Designing a minibinder against Flavisolibacter pyridoxamine 5'-phosphate oxidase

The binder covers a composite surface on this enzyme: a helical face rich in nonpolar side chains, a neighboring group of strands, and loops bearing lysines and arginines. The starting design has 72 residues and meets that surface with its second and third helices and the adjoining loops.

Target sequence: MIGHLTETECKGFLKKEIVGRIGCSVNDETYVVPVNYLFDGNNIIAHSQEGKKIEMMRLNPKVCFEADDMKTLKNWRSVIAWGTYKEITDDTEKWDTLHNFVNRMMHFKFSETALPPEIMPQRMHPRSGKLKTVVFKIIIDKLTGRYEIEDE

Starting binder sequence: MSREELKELFERIARELKEESGYDSDDVDVLMESFFKEFVEDGLFSSSTSAEDVDRRIRQVYRLLNRFNSYV

The predicted pose of the binder on its target:
Amino acid sequence: MIGHLTETECKGFLKKEIVGRIGCSVNDETYVVPVNYLFDGNNIIAHSQEGKKIEMMRLNPKVCFEADDMKTLKNWRSVIAWGTYKEITDDTEKWDTLHNFVNRMMHFKFSETALPPEIMPQRMHPRSGKLKTVVFKIIIDKLTGRYEIEDE
Amino acid sequence: MSREELKELFERIARELKEESGYDSDDVDVLMESFFKEFVEDGLFSSSTSAEDVDRRIRQVYRLLNRFNSYV
């Protein structure tokens, strides 16, 4: 059976996955790359080194994001999010966000029925130095999702 | 292992990661402090936890967090 995911199902899927792909563009140039991500209920949150994708998204913040679990040809889910790049520049917020990534990866479950803990602000004060890693979110405007389930 | 032994292990891992190419020293310090906080607050270690298992897990997660760094 092939169908469409509801918004609730799209959000549930995004909470379970840890890797997706960002599509960005500037003029005639397009770029699609994988990223580690978190989903906070409204936003895709990611981190990246400085480089081409960050430069492009700073120039044109209209982006898309895709995540999927296409492990078999007849049993898969795919979600596309459309949204706007916004860089997180406050150092405390950046460090809290990176801690959420650490928490997620340390507690990652292999079971598809287990949901990670809800993302909550944690008060983590900077020790010293400035993070070079860029932390950002995609503020989601639109979600679409599709699936196939093989069973009768 | 003890909490003090855990702290010493994390300090060693941080030093070794900073010596590897492509890792920024400040980023390493922030992430390693975050790992230590997670282990302490979530009780991810006990007196029977081996340093070798902690070391392996931290390095695996560190690599996962940074695995897409080559996609600039």
């Amino acid at each position: 059976m092939i169908g469409h995911l509801t918004e609730t199902e799209c959000k549930g899927f995004l909470k379970k996955e840890i890797v997706g792909r960002i599509g960005c563009s500037v003029n005639d140039e397009t770029y699609v790359v994988p990223v580690n991500y978190l989903f906070d209920g409204n936003n895709i949150i990611a981190h990246s080194q400085e480089g081409k994708k960050i430069e492009m998204m700073r120039l044109n913040p209209k982006v898309c994001f895709e995540a999927d679990d296409m492990k078999t040809l007849k049993n898969w889910r795919s979600v596309i999010a459309w949204g706007t790049y916004k860089e997180i520049t406050d150092d405390t917020e950046k460090w809290d966000t990176l801690h959420n990534f650490v928490n997620r990866m340390m507690h990652f479950k292999f079971s598809e029925t287990a949901l990670p803990p809800e993302i909550m602000p944690q008060r983590m004060h900077p020790r010293s130095g400035k993070l070079k890693t860029v932390v950002f979110k995609i503020i989601i405007d639109k979600l679409t999702g599709r699936y196939e389930i093989e069973d009768e | 292992m003890s909490r003090e032994e855990l702290k010493e292990l994390f300090e060693r891992i941080a030093r070794e990661l900073k010596e590897e190419s492509g890792y920024d020293s400040d980023d390493v310090d922030v992430l390693m402090e975050s790992f230590f906080k997670e282990f302490v607050e979530d009780g991810l270690f006990s007196s029977s936890t081996s340093a070798e298992d902690v070391d392996r897990r931290i390095r695996q997660v560190y690599r996962l967090l940074n695995r897409f760094n080559s996609y600039v």

All structures and binding outcomes here are computational predictions, and none has been measured experimentally. Each round makes several swaps in the template, the best design so far, and is judged against it. All swaps are in the binder, and the starting design is the first template.

Round 1. D26N/R57S/F68Y is expected to bind about as well as the template, which stays. N26 adds hydrogen bonds to the backbone of target G129 and K130, while S57 trades the arginine's hold on target M106 for contact with F110. Y68 keeps the phenylalanine's place against target V19, P34 and V35 but loses N36. Binder D24 also loses its salt bridge to target K132, so gains and losses may cancel.

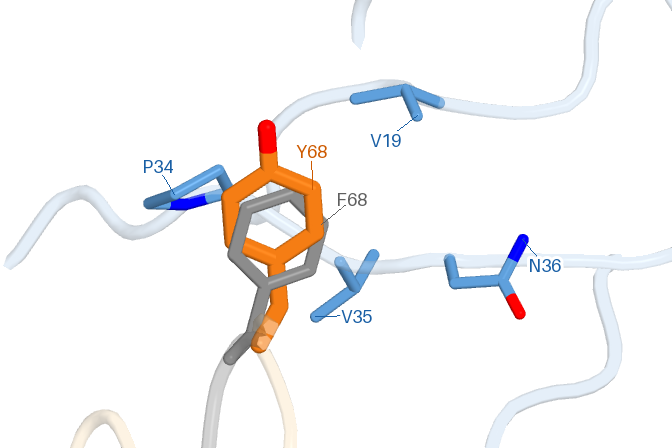
F68Y beside target V19, P34, V35 and N36, with the old side chain gray, the new one orange and target residues blue. Dashes in these pictures mark polar contacts in a single prediction; the text counts only contacts that most of the models share.

Round 2. L44S/R57V is expected to be a weaker binder and is dropped. L44 rests against target H107, which the small, polar serine does not reach. V57 touches target K109 but cannot supply the arginine's hydrogen bond to the M106 backbone. The binder repositions, and its D42 loses a hydrogen bond to target H107, suggesting a looser hold on this end of the target helix.

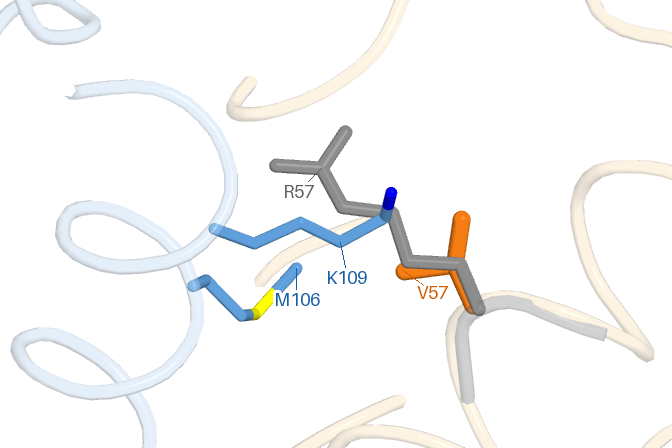
R57V with target M106 and K109.

Round 3. With L31A/D42N, the expectation is a weaker binder. L31 only grazes target L98 and V102, and alanine keeps just a trace of the V102 contact. D42 hydrogen-bonds to target H107, whereas the neutral N42 finds no lasting partner. The binder settles differently, losing the bond from its S34 to target H99. Either swap could be responsible, and neither is kept.

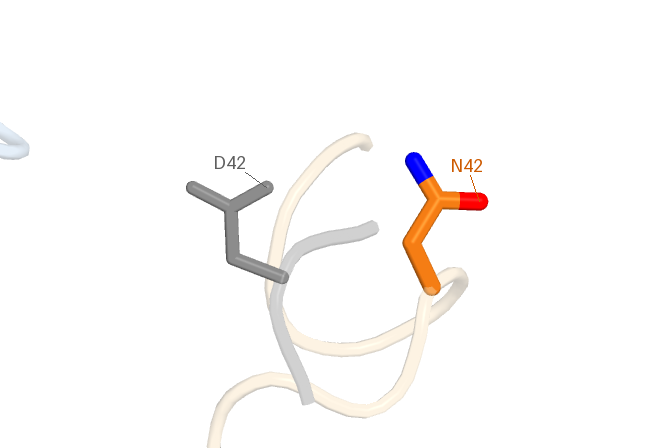
D42N, with the old binder laid onto the new pose and no target residue near enough to draw.

Round 4. D26S/D42N/N69A is also expected to be a weaker binder, leaving the template unchanged. S26 exchanges contact with target G129 for a hydrogen bond to the K130 backbone. N42 again gives up target H107, this time touching I119. A69 replaces the asparagine's contact with target Q49 by a bond between backbones. The loss of binder D24's salt bridge to target K132 may add to the cost.

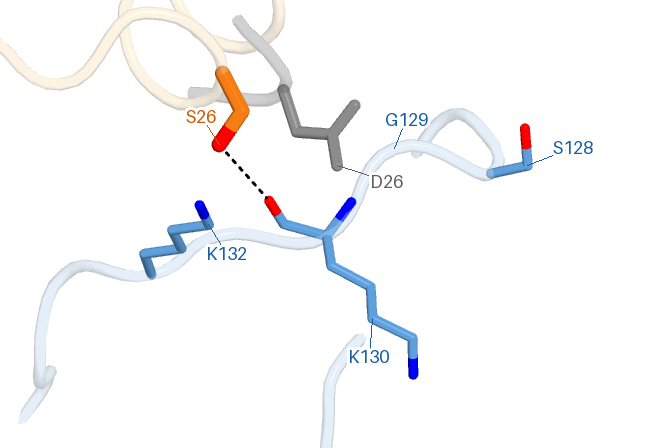
D26S beside target S128, G129, K130 and K132.

Round 5. V30F/E38V/V72R is expected to be a stronger binder and becomes the template. V30 touches target W95 and L131; the larger F30 also reaches L98 and M124, plausibly filling this nonpolar patch better. V38 gives up the glutamate's hydrogen bonds to target H99, N103 and H107, but lies against N103 and the hydrophobic M106. R72 keeps the backbone bonds to target K52 and K53 and adds one to the E50 backbone. The credit belongs to the set, since no swap is tried alone.

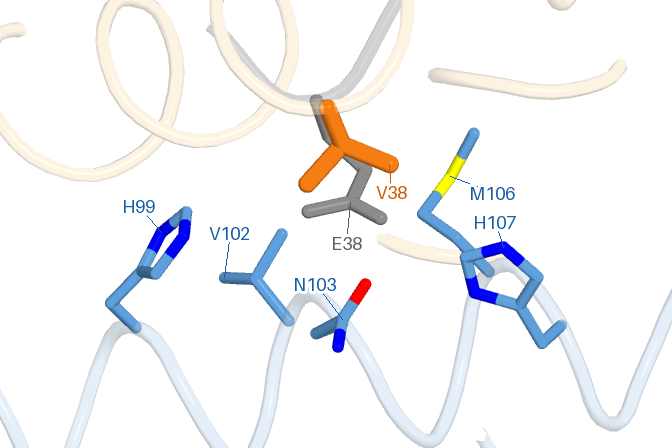
E38V with target H99, V102, N103, M106 and H107.

Round 6. K37D/R67F gives what is expected to be a weaker binder, and is discarded. The long K37 lies along target H99 and M124 and hydrogen-bonds to the R123 backbone, while the short aspartate merely brushes H99. F67 loses the arginine's faint contact with target V19 and N36. Nearby, the backbones of binder L64 and L65 let go of target N36.

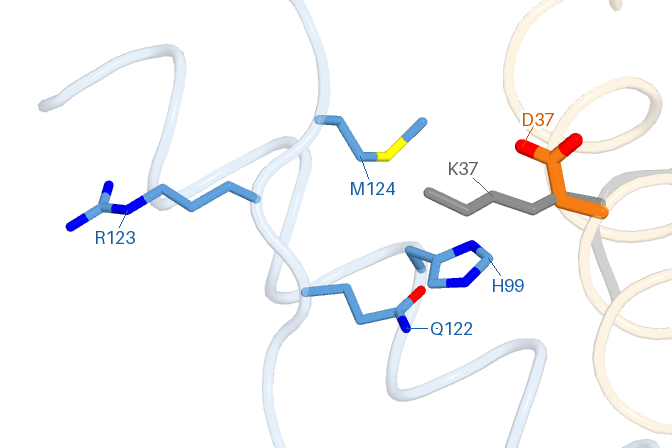
K37D with target H99, Q122, R123 and M124.

Round 7. For L44I/V61S/F68L, expected binding is essentially unchanged, and the template stands. I44 remains at the fringe of the interface. S61 keeps target M106 but loses M105. L68 covers the same target residues as the phenylalanine, V19, P34, V35 and N36. Together with round 1, this suggests that the strand patch accepts several bulky side chains, aromatic or aliphatic.

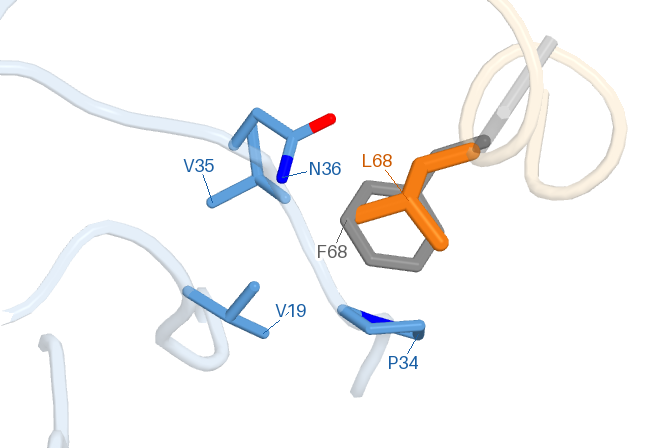
F68L against target V19, P34, V35 and N36.

Round 8. D29A/R67V is expected to be a weaker binder and is set aside. D29 just reaches target R127, and R67 just reaches V19 and N36; neither replacement holds a contact. As in round 6, binder L64 and L65 lose their backbone bonds to target N36, and here L65 also leaves target M105. R67 may therefore help seat this part of the third helix despite its slight direct contact.

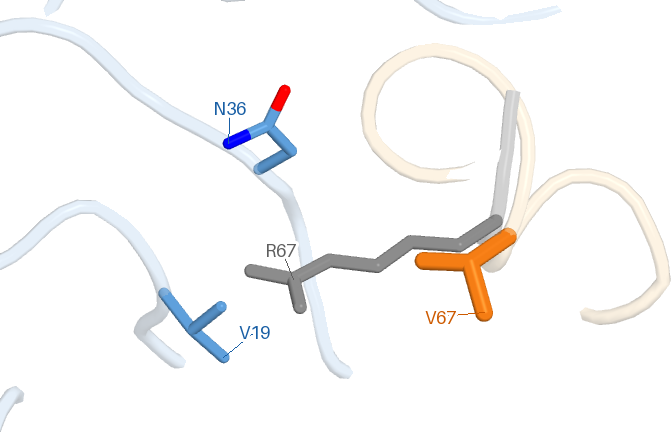
R67V near target V19 and N36.

Round 9. From D24E/L64F/L65K, a much weaker binder is expected, so the template remains. On their face, the first two swaps add contacts: E24 forms a salt bridge with target K132, and F64 reaches F110. K65, however, leaves the nonpolar target F101 and M105 for H47. Putting a charge where leucine meets hydrophobic side chains is the likeliest cost, though it is not isolated.

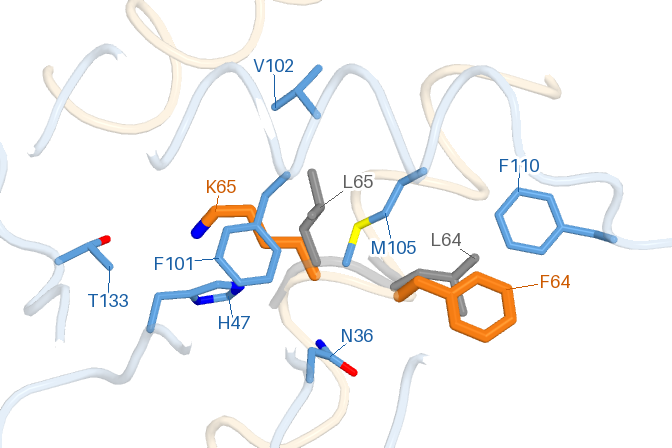
L65K and L64F with target N36, H47, F101, V102, M105 and F110.

Round 10. V38S/L64E/L65Q is expected to be a weaker binder and is not kept. S38 adds a hydrogen bond to target N103, E64 forms a salt bridge with K109, and Q65 bonds to H47 while still touching F101. Yet position 65 again loses target M105, and positions 64 and 65 lose their backbone bonds to N36. The new polar contacts apparently do not repay the loss of hydrophobic side chains.

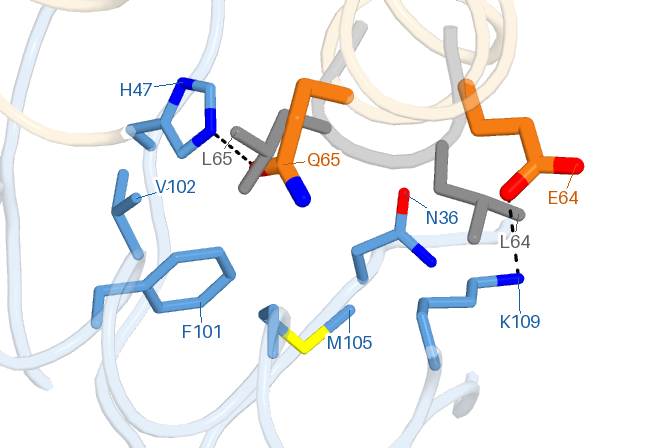
L65Q and L64E with target N36, H47, F101, V102, M105 and K109.

Round 11. D26W/D27G/D29N is expected to be a far weaker binder and is dropped. D27 hydrogen-bonds to the backbone of target K132 and T133 and to the T133 side chain. Glycine can replace none of this and may also loosen the helix. The bulky W26 reaches target K94 and T133, while N29 loses a faint contact with R127. The binder moves, pulling its F30 off target M124 and L131 and breaking its E33 salt bridge to target R127. D27 looks like an anchor, although the tryptophan could also drive the displacement.

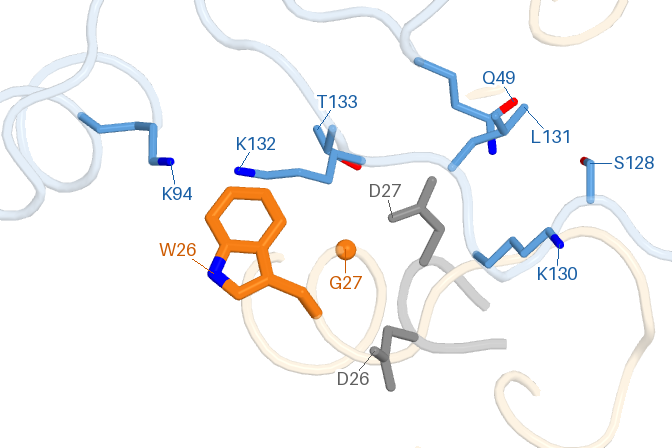
D27G and D26W with target K94, K130, L131, K132 and T133.

Round 12. E41F/L65A/R72Y is expected to be a much weaker binder, and the template holds. In the template, E41 skims target Q122, L65 lies against F101 and M105, and R72 bonds to the backbone of E50, K52 and K53. The variant cannot be placed reliably on the target, so there are no new contacts to interpret. Shrinking L65 is a plausible cause, given rounds 9 and 10.

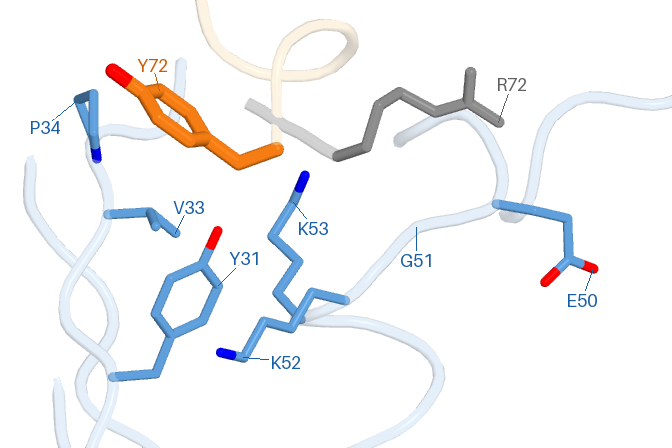
R72Y with target Y31, V33, P34, E50, G51, K52 and K53.

Round 13. With K37Q/V38H/N69Q, a weaker binder is expected, and the swaps are left behind. Q37 keeps target H99 and M124 but loses the bond to the R123 backbone. H38 hydrogen-bonds to target H99 and N103 while leaving M106, and Q69 adds a bond to the Q49 backbone. Binder D27 and L65 lose bonds to target T133 and N36, respectively. As in round 10, extra hydrogen bonding at position 38 brings no overall gain.

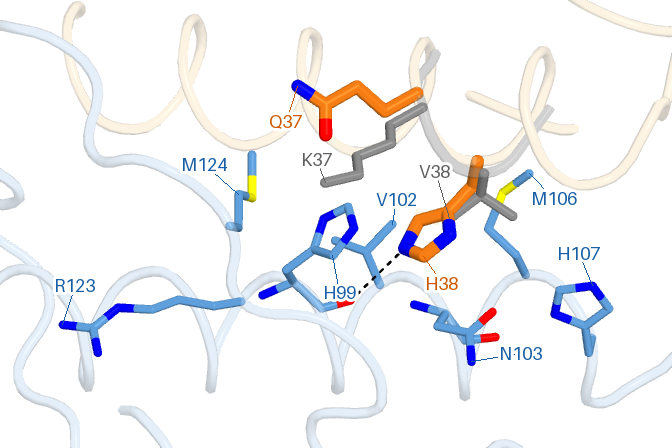
V38H and K37Q with target H99, V102, N103, M106, R123 and M124.

Round 14. E33Y/R57W/N69S is expected to be a far weaker binder and is discarded. Y33 touches target M124 but forfeits the glutamate's salt bridge to R127. W57 meets target M106 and F110 just as arginine does, and the shorter S69 hardly reaches Q49. Binder K37 and I58 also lose target H99 and M106, respectively. The missing charge pair may matter, but the contacts do not fully explain so large a drop.

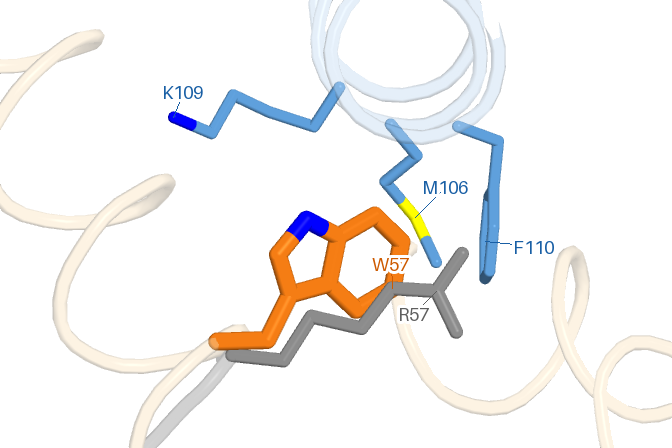
R57W with target M106, K109 and F110.

Round 15. G22D/Y71F is expected to be a stronger binder and takes over as the template. D22 brushes target Q49, where glycine has no lasting contact, and the adjacent binder Y23 now rests on target H47 and hydrogen-bonds to it. F71, lacking the tyrosine hydroxyl, keeps target P34 and the backbone bond to K53 but loses V33. Replacing a flexible glycine may settle the loop and position Y23, though the two swaps cannot be separated.

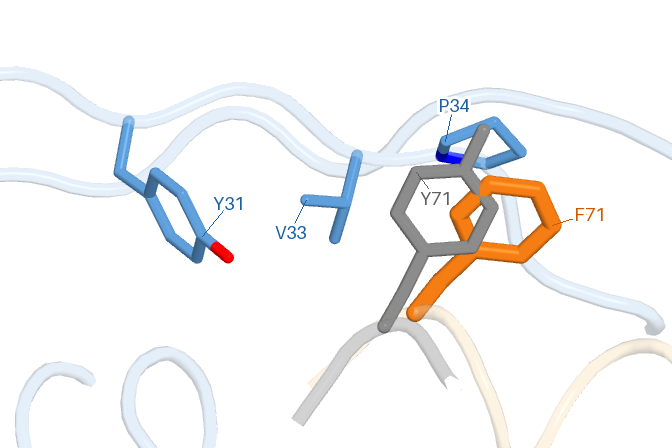
Y71F with target Y31, V33 and P34.

Round 16. K37E/I58V/N69A is expected to be a weaker binder than this template and is dropped. E37 trades target H99 and M124 for a salt bridge with R127. Position 58 has no lasting target contact before or after. N69 hydrogen-bonds to target Q49 in the template, whereas A69 touches S48 and bonds to Q49 only between backbones. Binder L31 also loses target L98.

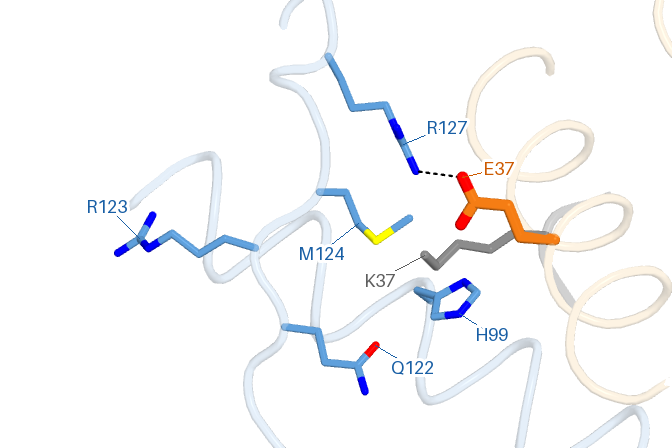
K37E with target H99, Q122, R123, M124 and R127.

Round 17. F35A/K37E/Q60R leaves expected binding about level, so the template stays. A35 retains little of the phenylalanine's contact with target V102 and M106. E37 again pairs with target R127, this time keeping M124, and position 60 stays clear of the target. Binder Y23 leaves target H47, but bonds return from binder D27, D42 and R57 to target T133, H107 and M106, respectively, perhaps compensating.

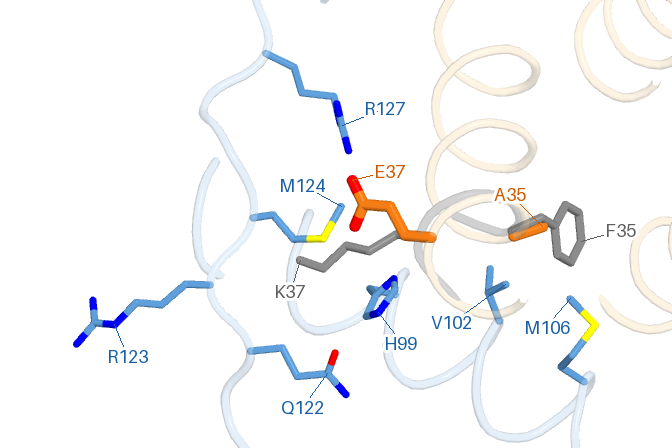
K37E and F35A with target H99, V102, M106, M124 and R127.

Round 18. With F35A/D42S/N69A, a weaker binder is expected, and nothing carries forward. A35 again only grazes target V102 and M106. S42 loses the aspartate's hydrogen bond to target N103, A69 makes the same exchange at Q49 as in round 16, and binder Y23 leaves target H47. Because F35A is tolerated in round 17, suspicion falls more on the other two swaps.

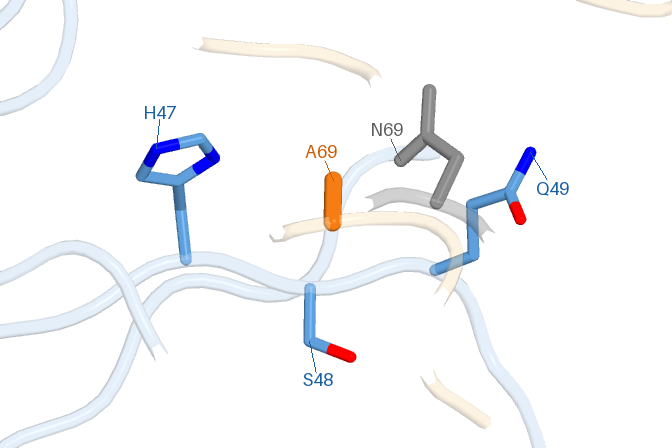
N69A with target H47, S48 and Q49.

Round 19. Q60R/N69A is expected to be a weaker binder and is not adopted. Neither glutamine nor arginine at position 60 holds a target contact. A69 once more touches target S48 and bonds to Q49 through the backbone, without the asparagine's amide. Q60R is tolerated in round 17, while every set containing N69A fares worse, so losing that side chain is the probable cost.

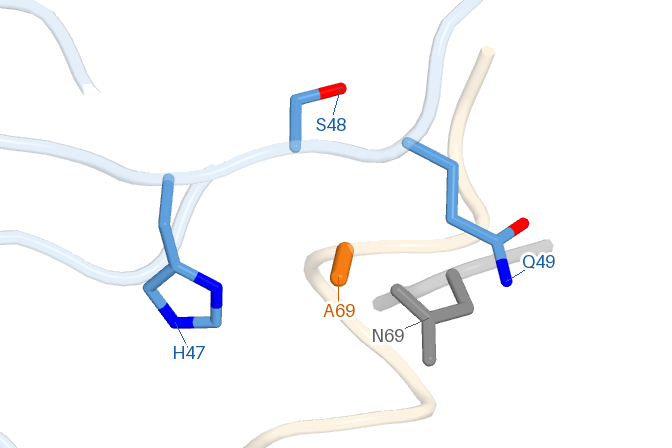
N69A beside target H47, S48 and Q49.

The best design is the round 15 template, carrying G22D/V30F/E38V/Y71F/V72R. It is expected to be a far stronger binder than the starting design, and its interface is predicted with confidence.

Final binder sequence: MSREELKELFERIARELKEESDYDSDDVDFLMESFFKVFVEDGLFSSSTSAEDVDRRIRQVYRLLNRFNSFR

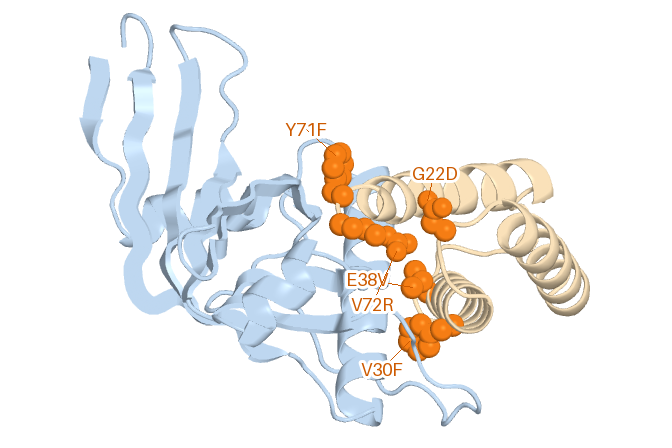
The final complex, with the target pale blue, the binder pale orange and side chains that differ from the start as orange spheres.

On this target, the predictions favor hydrophobic coverage framed by well-placed polar groups, although each preference is inferred from grouped swaps. The nonpolar positions are binder F30 against target W95, L98, M124 and L131, binder V38 by target M106, and binder L65 against target F101. Position 68 suits a bulky, largely nonpolar side chain over target V19, P34 and V35, with binder F71 alongside.

Around these, the predictions favor binder D27 at the backbone of target K132 and T133, binder E33 paired with target R127, and binder N69 at target Q49. They also favor keeping binder D42 and R67, along with D22 and R72 from the improved sets. They disfavor a charged, polar or small residue at position 65, stripping the acidic side chains from 27 or 33, and trading hydrophobic contact at 38 or 65 for extra hydrogen bonds.